# Tuning a minibinder against a DUF2255 protein

The target was a DUF2255 family protein from Limosilactobacillus fermentum, and the binder was an 82-residue miniprotein. All structures and binding outcomes here were computed predictions, untested by experiment.

Target sequence: MTWTDEEIKQLEAASTIQNKPFGPDKATFTEDNPVWEVVVDGRLYTRGGNGTASRWYVNGTKNGGHIRLGNQEYAVDYRAVSDPAEVQAVTDAYQARATSAILTW

Starting binder: MKRLLYVFRIPYIGDYEKFKNKILKLLDEFALEPLDIYEEDVELVFKLEIDEEEVEELIEEILKIVSKQIESHPDVIEIEIR

Backbone model:
Amino acid sequence: MTWTDEEIKQLEAASTIQNKPFGPDKATFTEDNPVWEVVVDGRLYTRGGNGTASRWYVNGTKNGGHIRLGNQEYAVDYRAVSDPAEVQAVTDAYQARATSAILTW
Amino acid sequence: MKRLLYVFRIPYIGDYEKFKNKILKLLDEFALEPLDIYEEDVELVFKLEIDEEEVEELIEEILKIVSKQIESHPDVIEIEIR
Repeated sequence: MTWTDEEIKQLEAASTIQNKPFGPDKATFTEDNPVWEVVVDGRLYTRGGNGTASRWYVNGTKNGGHIRLGNQEYAVDYRAVSDPAEVQAVTDAYQARATSAILTW
Repeated sequence: MKRLLYVFRIPYIGDYEKFKNKILKLLDEFALEPLDIYEEDVELVFKLEIDEEEVEELIEEILKIVSKQIESHPDVIEIEIR
């Protein structure tokens, strides 16, 4: 399935989501932690905070999980991105998002 | 030049305390003391009284720190709705 236009708008506005990967039983969540996310061309991405050896990275790519934004919860799969052009596009999106993030009062 | 109160909301990747300490060291270099500093989700939030001219320089330095953090965490994952 793909994210709907309305879901993409909400994800773009939020910056962070709760990430809830499954363990090996594909039923029990191993974590429920916030992650900084970006959207590129209607697709949702995050960046690993503890590198590729992290428990959630290994478990999530094998077992799937959920994400939650506010009261909305979604069943998801995780795909490690290896294409350098795709990685660069996501990197650019993070940098653009950081540039726009400063609030003034 | 007039000092204004700014709210900074800075997203980060990785360890909160390490990121917070990098930002605090930068503020110390500017001789600035933040107000009400805390974490909310994966954003570092604080208030700062600072001159308008100095704030632009500070923002540029903060963005350098954030950019380096992004580059140091190269592992990208797509989250696909099922």

The binder's fourth strand and tail, Val76 to Arg82, lay between two target strands and made backbone hydrogen bonds with both. Nearby, binder Ile13, Val42 and Ile70 gathered around target Trp36, while the second helix rested against the target helix bearing Tyr94 and Gln95.

Each trial mutated the parent sequence, meaning the best binder so far, and only an improvement replaced it.

## Trial 1: Leu5Ile

Binder Leu5, in the first strand, grazed target Trp105. Leu5Ile was predicted to be tolerated, with no gain. Isoleucine made no lasting contact, suggesting that the original touch mattered little.

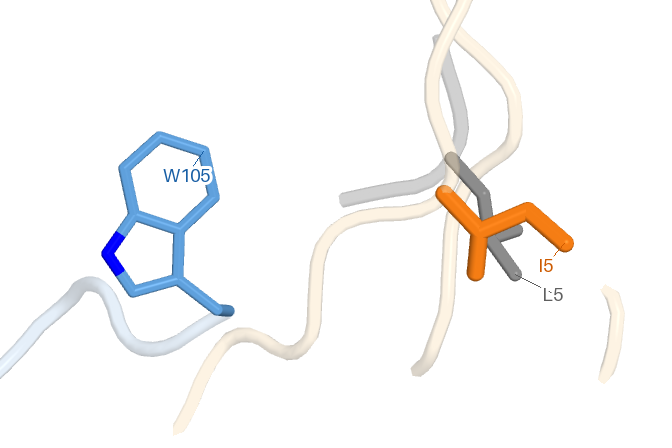
Leu5Ile beside target Trp105, with the old side chain gray, the new one orange and the target blue. Here and below, any dashes link polar atoms that lie close in one sampled model; the discussion ignores those that don't recur across predictions.

## Trial 2: Ile81Thr

Ile81Thr altered a fourth-strand residue resting on target Met1, Thr2, Trp3 and Tyr74. Predicted binding was about the same. Threonine lost only Tyr74, a contact that seemed dispensable.

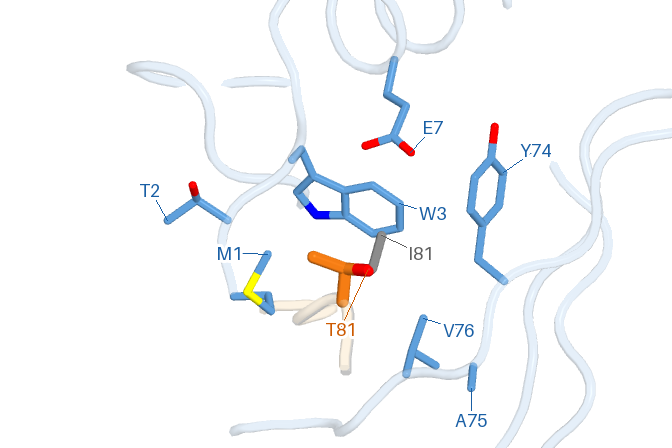
Ile81Thr near target Met1, Thr2, Trp3 and Tyr74.

## Trial 3: Val76Ile

Binder Val76 sat among target Tyr45, Arg47, Val81, Val87 and Val90. Val76Ile was predicted to destabilize the complex. Isoleucine kept those neighbors, but contacts elsewhere slipped, including binder Ile70 against target Arg47. The pocket may have had little room for another carbon.

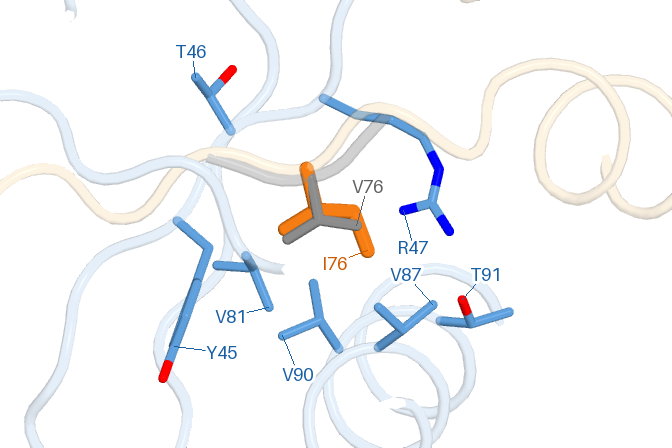
Val76Ile among target Tyr45, Arg47, Val81, Val87 and Val90.

## Trial 4: Val42Ala

Val42Ala trimmed a loop residue touching target Thr16, Pro34, Val35 and Trp36. Predicted binding was stronger, and the mutation entered the parent sequence.

Alanine retained only Pro34, but neighboring binder Asp41 gained a backbone hydrogen bond to target Thr16. A smaller side chain probably let the loop settle more comfortably, even with less direct packing.

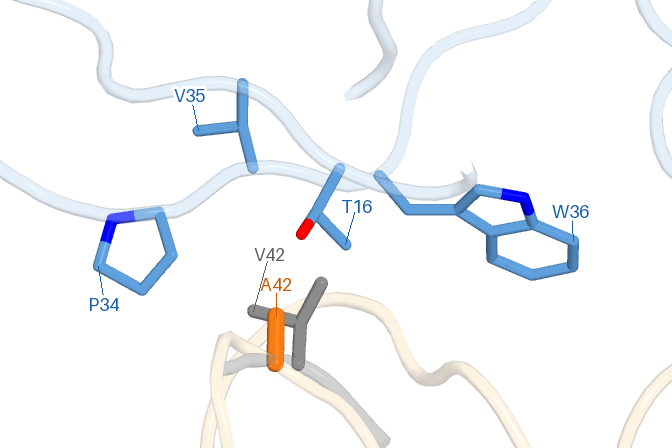
Val42Ala beside target Thr16, Pro34, Val35 and Trp36.

## Trial 5: Val55Met, Val66Tyr, Asp75His, Glu80His

In the binder's second helix, Val55 had no steady partner and Val66 touched target Trp36. Binder Asp75 lay against target Gly48 and Gly51, while binder Glu80 formed a salt bridge with target Arg79. Together, the mutations were predicted to be damaging.

Met55 reached target Leu103, Tyr66 added target Ala98, and His75 hydrogen-bonded to target Asn50 and Tyr57. However, His80 reduced the salt bridge to a hydrogen bond, and binder Asp41 lost its bond to target Thr16. These losses may have outweighed the additions.

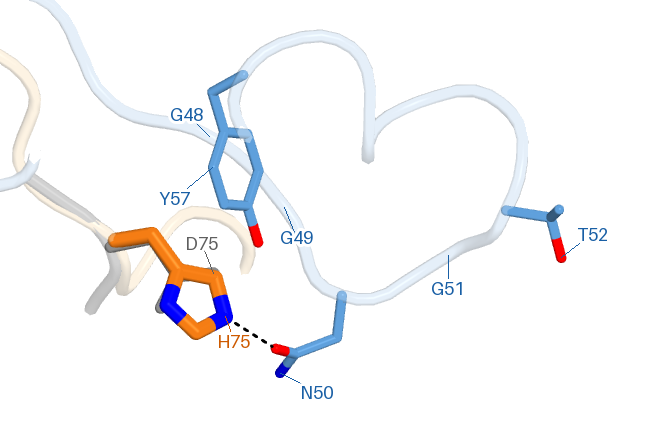
Asp75His near target Gly48, Asn50 and Tyr57.

## Trial 6: Ile13Gln, Glu71Asp, Pro74Ala, Ile79Phe

Binder Ile13 leaned from a loop onto target Trp36, Arg47 and Tyr94, and binder Ile79 nestled among target Leu44, Thr46, Ile67, Val76 and Tyr78. Binder Glu71 and Pro74 only skimmed the surface. With all four changed, predicted binding was far weaker.

Gln13 gained hydrogen bonds but left target Trp36, and Phe79 additionally reached target Ile17. Burying a polar amide or crowding the pocket could each have been costly, but neither was tested alone.

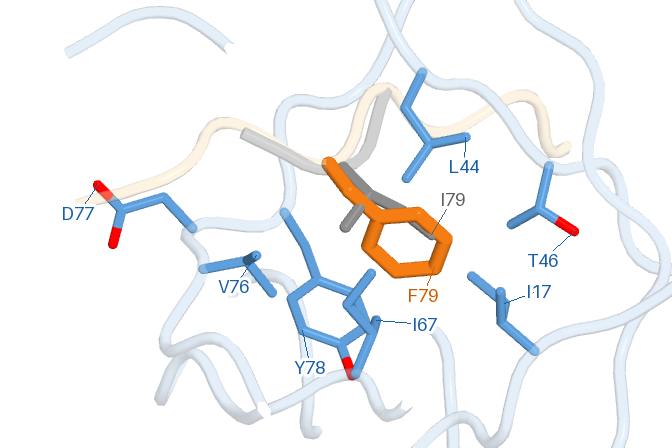
Ile79Phe among target Ile17, Leu44, Ile67 and Tyr78.

## Trial 7: Pro11His

Binder Pro11, in the first strand, lay against target Trp36. Pro11His weakened predicted binding. Histidine kept that contact and added target Ser15, but binder Ile10 and Leu63 both came away from target Ile102. Proline's compact, rigid ring may have helped position this region.

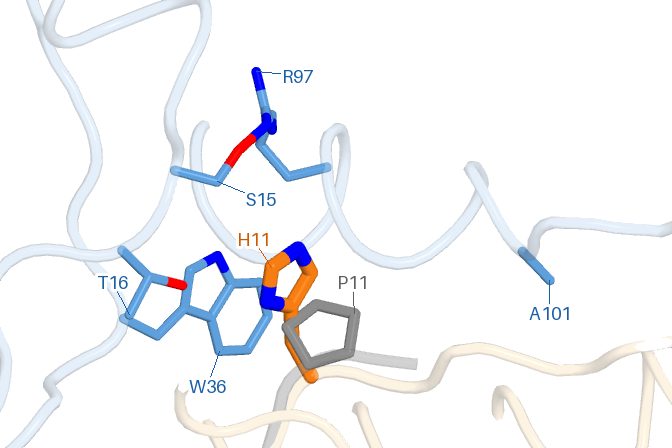
Pro11His beside target Ser15 and Trp36.

## Trial 8: Ile13Trp

Ile13Trp enlarged the loop residue contacting target Trp36, Arg47 and Tyr94. It was predicted to destabilize the complex. Tryptophan had the same partners, while binder Ser67 lost its hydrogen bond to target Gln95, possibly because the bulky ring nudged the second helix.

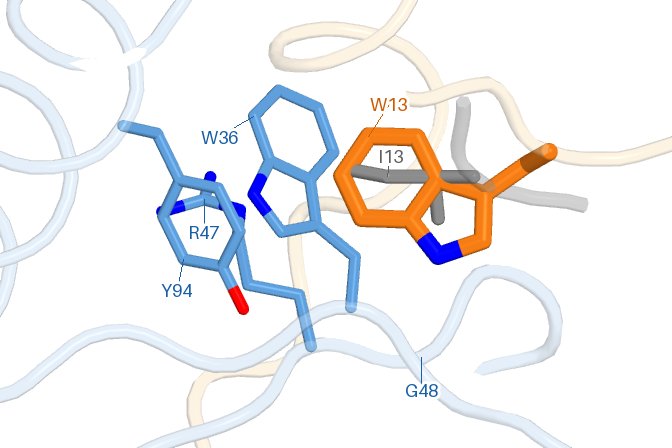
Ile13Trp among target Trp36, Arg47 and Tyr94.

## Trial 9: Tyr6Glu, Asp41Thr, Glu43Phe, Ile59Leu

Binder Tyr6 touched target Trp105, and binder Ile59 met target Ile102 and Leu103. Binder Asp41 and Glu43 hydrogen-bonded to target Thr16 and Ser15, respectively. This combination was predicted to be damaging.

Glu6 stayed on target Trp105, but Thr41 and Phe43 offered packing in place of hydrogen bonds, and Leu59 lost target Leu103. The missing polar bonds were one plausible cause.

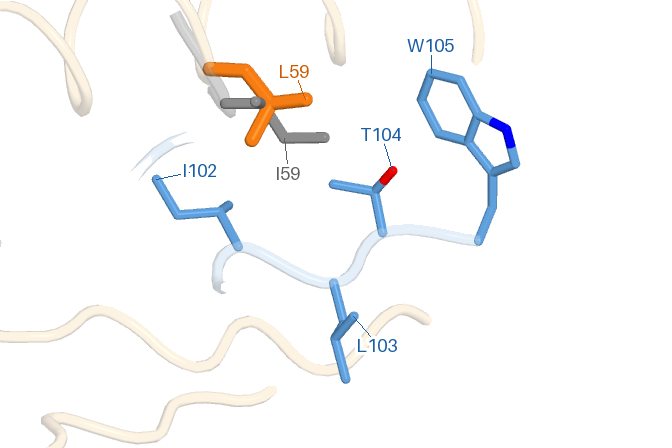
Ile59Leu near target Ile102 and Leu103.

## Trial 10: Glu78Leu

In the fourth strand, binder Glu78 formed salt bridges with target Arg43 and Arg79 but also sat near the negative target Glu86. Glu78Leu left predicted binding essentially unchanged and was not kept. Leucine preserved the backbone pairing and still lay against target Arg43 and Tyr45. Relief from repulsion may have offset the lost attraction.

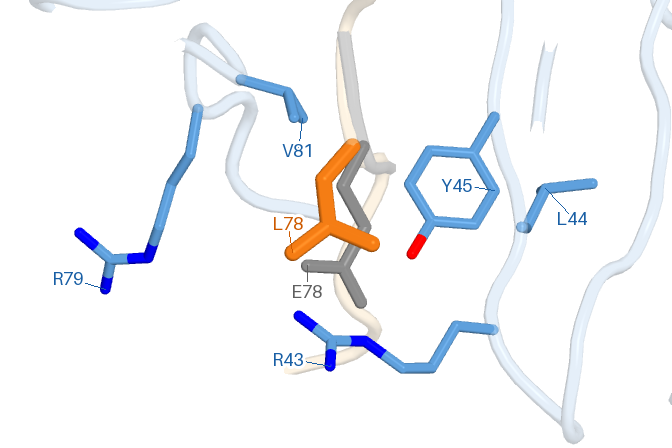
Glu78Leu beside target Arg43, Tyr45 and Arg79.

## Trial 11: Asp41Gly

Asp41Gly removed the side chain from a loop residue whose backbone bonded to target Thr16. The mutation was predicted to be advantageous and joined Val42Ala in the parent sequence.

Glycine only brushed target Thr16 and Pro34, but binder Ala42 now reached target Trp36. Glycine permits backbone angles that other residues resist, which may have improved the loop's fit.

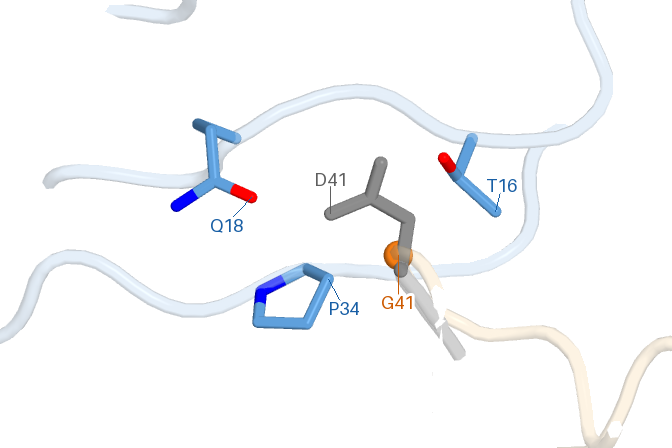
Asp41Gly near target Thr16, Gln18 and Pro34.

## Trial 12: Pro74Gly

Binder Pro74, in the loop before the fourth strand, lightly touched target Arg47, Gly48 and Gly49. Predicted binding was weaker with Pro74Gly. Glycine also made only faint contacts, and binder His73 and Asp75 stopped packing against target Gly48. This loop probably benefited from proline's stiffness.

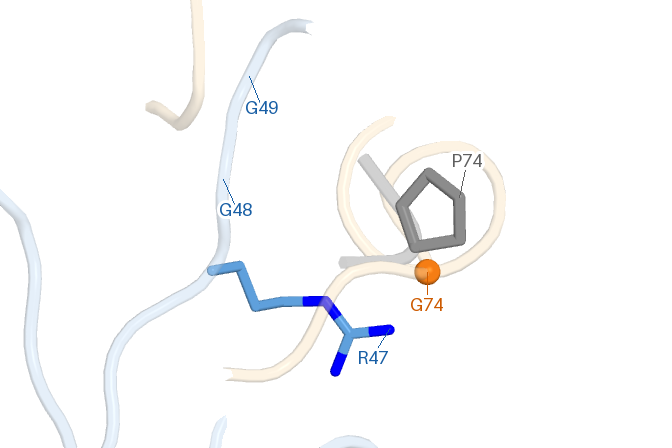
Pro74Gly beside target Arg47, Gly48 and Gly49.

## Trial 13: Ile10Val, Ser72Tyr, Asp75Pro, Arg82Glu

Binder Ile10 grazed target Ile102, and binder Ser72 had no steady contact. Binder Asp75 bonded to the backbone of target Gly48 and Gly51, while binder Arg82 paired with the charge of target Asp77. The set was predicted to destabilize the complex.

Val10 and Tyr72 changed little. Pro75 packed more widely but lost the Gly51 bond, and Glu82 placed a negative charge beside target Asp77. That repulsion was a likely contributor, though it was not isolated.

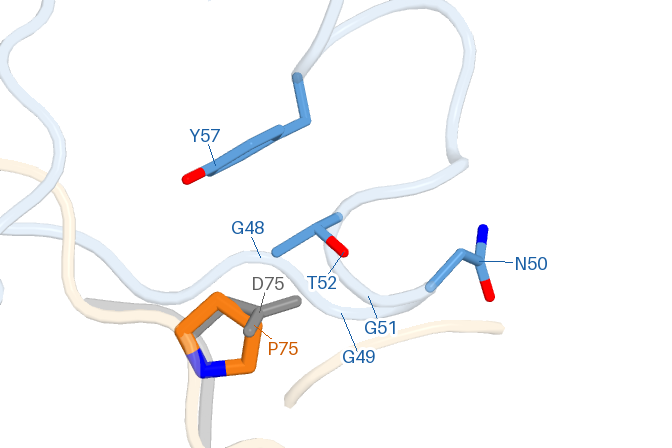
Asp75Pro near target Gly48, Gly51, Thr52 and Tyr57.

## Trial 14: Ala42Tyr, Ser67Leu, Ile70Leu, His73Gln

Binder Ala42 fitted against target Thr16 and Pro34 through Trp36, and binder Ser67 hydrogen-bonded to target Gln95. Binder Ile70 touched target Trp36, Arg47, Tyr94 and Gln95, while binder His73 lay along target Arg47 through Gly49. These mutations were predicted to be severely damaging.

Tyr42 held only target Pro34, Leu67 lost the hydrogen bond, Leu70 left target Gln95, and Gln73 left target Gly49. Tyrosine may have been too large where alanine had helped, although any of the four could have contributed.

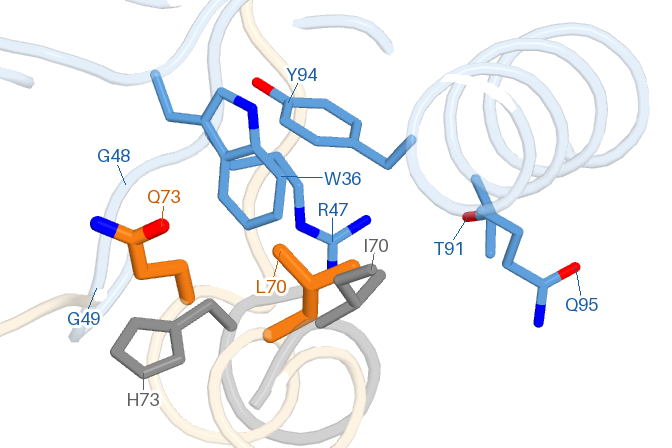
Ile70Leu and His73Gln near target Trp36, Arg47, Gly48 and Tyr94.

## Trial 15: Tyr6Arg, Ile10Gly, Glu43Lys, Ile59Phe

Binder Tyr6 rested on target Trp105, and binder Glu43 bonded to target Ser15. Binder Ile10 and Ile59 skimmed target Ile102 and Leu103, respectively. Predicted binding became much weaker.

The first strand formed new backbone bonds to target Ala101 and Leu103, and Phe59 found packing nearby. Gly10 made little contact, Lys43 had no steady partner, and binder Ile13 lost target Arg47 and Tyr94. The binder appeared to have shifted at the expense of its central contacts.

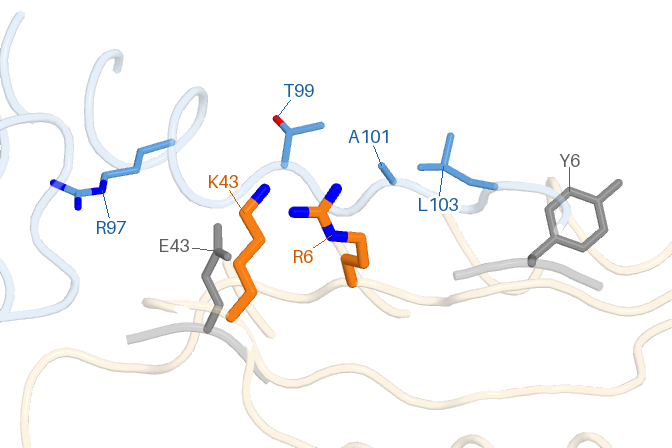
Tyr6Arg and Glu43Lys, with the old binder overlaid on the new pose, and target Arg97, Thr99, Ala101 and Leu103.

## Trial 16: Val7Glu

Binder Val7, in the first strand, made glancing contact with target Ile102 and Thr104. Val7Glu was predicted to be tolerated, and the parent sequence stayed as it was. Glutamate formed a backbone bond with target Thr104, apparently of little net value.

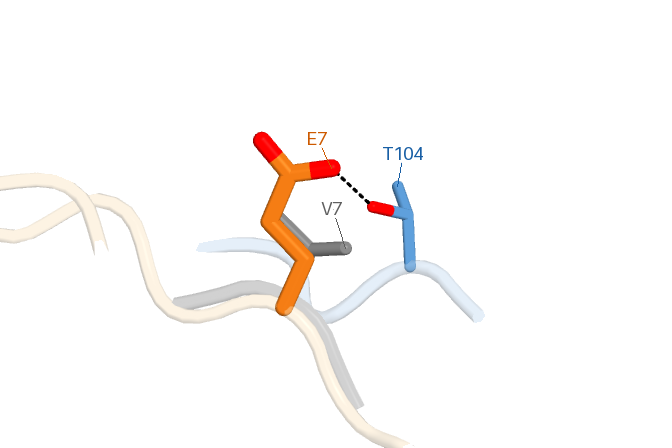
Val7Glu beside target Thr104.

## Trial 17: Val7Glu, Asp75Leu, Val76Thr, Ile77Ala

Val7Glu, at the fringe of the interface, returned with three adjacent mutations. Binder Asp75 had bonded to target Gly48 and Gly51, binder Val76 filled the pocket beside target Arg47, and binder Ile77 touched target Trp56, Tyr57 and Tyr78. The combination was predicted to stabilize the complex, and all four were carried forward.

Leu75 gave up the glycine bonds and settled against target Asn50, Trp56 and Tyr57, while Ala77 released Tyr57 but kept its backbone pairing. Thr76, close to valine in size, added a hydrogen bond to target Arg47. Glu7 had no steady contact and had been neutral alone, so the gain probably arose among the other three. Alanine may have made room for leucine to cover the aromatic patch.

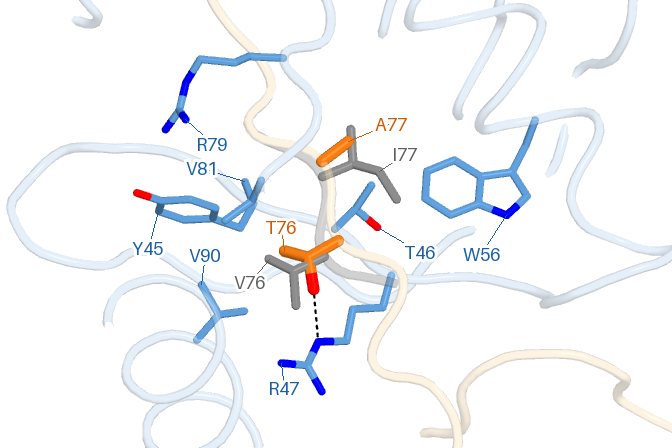
Val76Thr and Ile77Ala among target Tyr45, Thr46, Arg47 and Trp56.

## Trial 18: Glu53Asp

Binder Glu53, in the second helix, had no lasting contact with the target. Glu53Asp made no appreciable difference to predicted binding. Aspartate kept the charge and likewise stayed out of the interface.

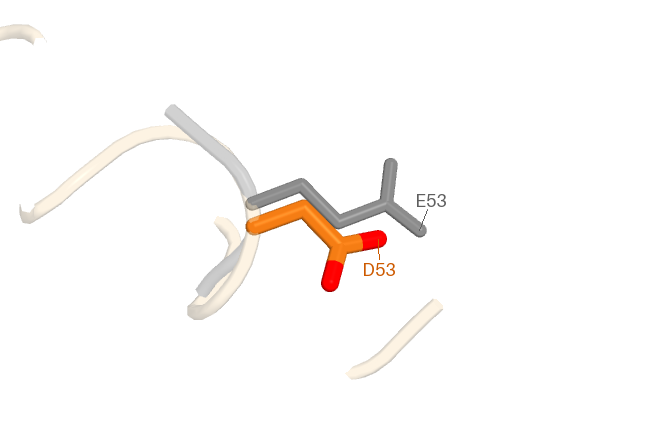
Glu53Asp, with no target residue near enough to show.

## Trial 19: Ile13Val, Ile70His, Leu75Asp, Arg82Phe

Binder Ile13 and Ile70 both touched target Trp36 and Tyr94, binder Leu75 covered target Trp56 and Tyr57, and binder Arg82 formed a salt bridge with target Asp77. Replacing them was predicted to destabilize the complex greatly.

Val13 lost both aromatic partners, and His70 lost target Gln95, as did the hydrogen bonds from binder Ser67. Asp75 bonded along the target's Gly48 loop but left Trp56, and Phe82 could not form the salt bridge. The new polar bonds apparently failed to repay these combined losses.

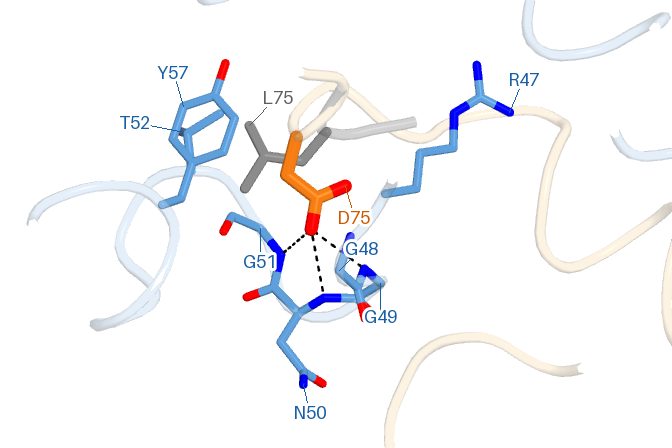
Leu75Asp beside target Gly48, Asn50, Gly51 and Tyr57.

## What this target wants from a binder

The best design came from trial 17 and carried Val7Glu, Asp41Gly, Val42Ala, Asp75Leu, Val76Thr and Ile77Ala. Its predicted binding was far stronger than the starting binder's, and its interface was modelled with confidence.

Final binder: MKRLLYEFRIPYIGDYEKFKNKILKLLDEFALEPLDIYEEGAELVFKLEIDEEEVEELIEEILKIVSKQIESHPLTAEIEIR

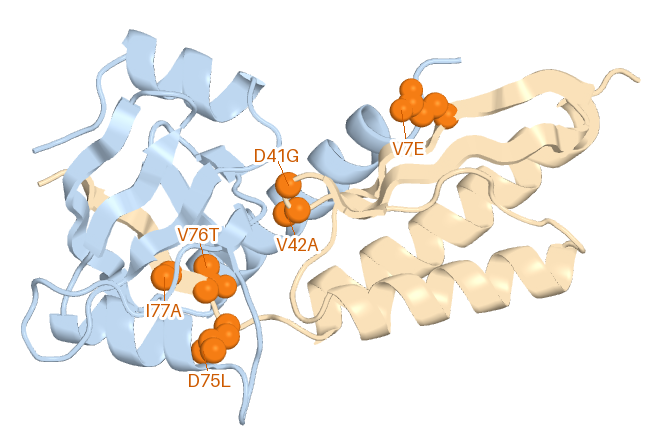
The final complex, with the target pale blue, the binder pale orange and the mutated side chains as orange spheres.

The predictions favored a binder strand paired with the target along positions 76 to 82, with Ile79 in a hydrophobic pocket and Arg82 facing target Asp77. Leucine at binder position 75, threonine at 76 and alanine at 77 worked as a group, while positions 78 and 81 each accepted a change in polarity.

Around target Trp36, they favored compact nonpolar residues at binder positions 11, 13 and 70, very small ones at 41 and 42, and hydrogen bonds from binder Glu43 and Ser67. They disfavored extra bulk at binder positions 13 and 76, and the loss of proline at 11 or 74. Grouped mutations also suggested, less certainly, avoiding polar residues at 13 and 70, a large ring at 42 and a negative charge at 82.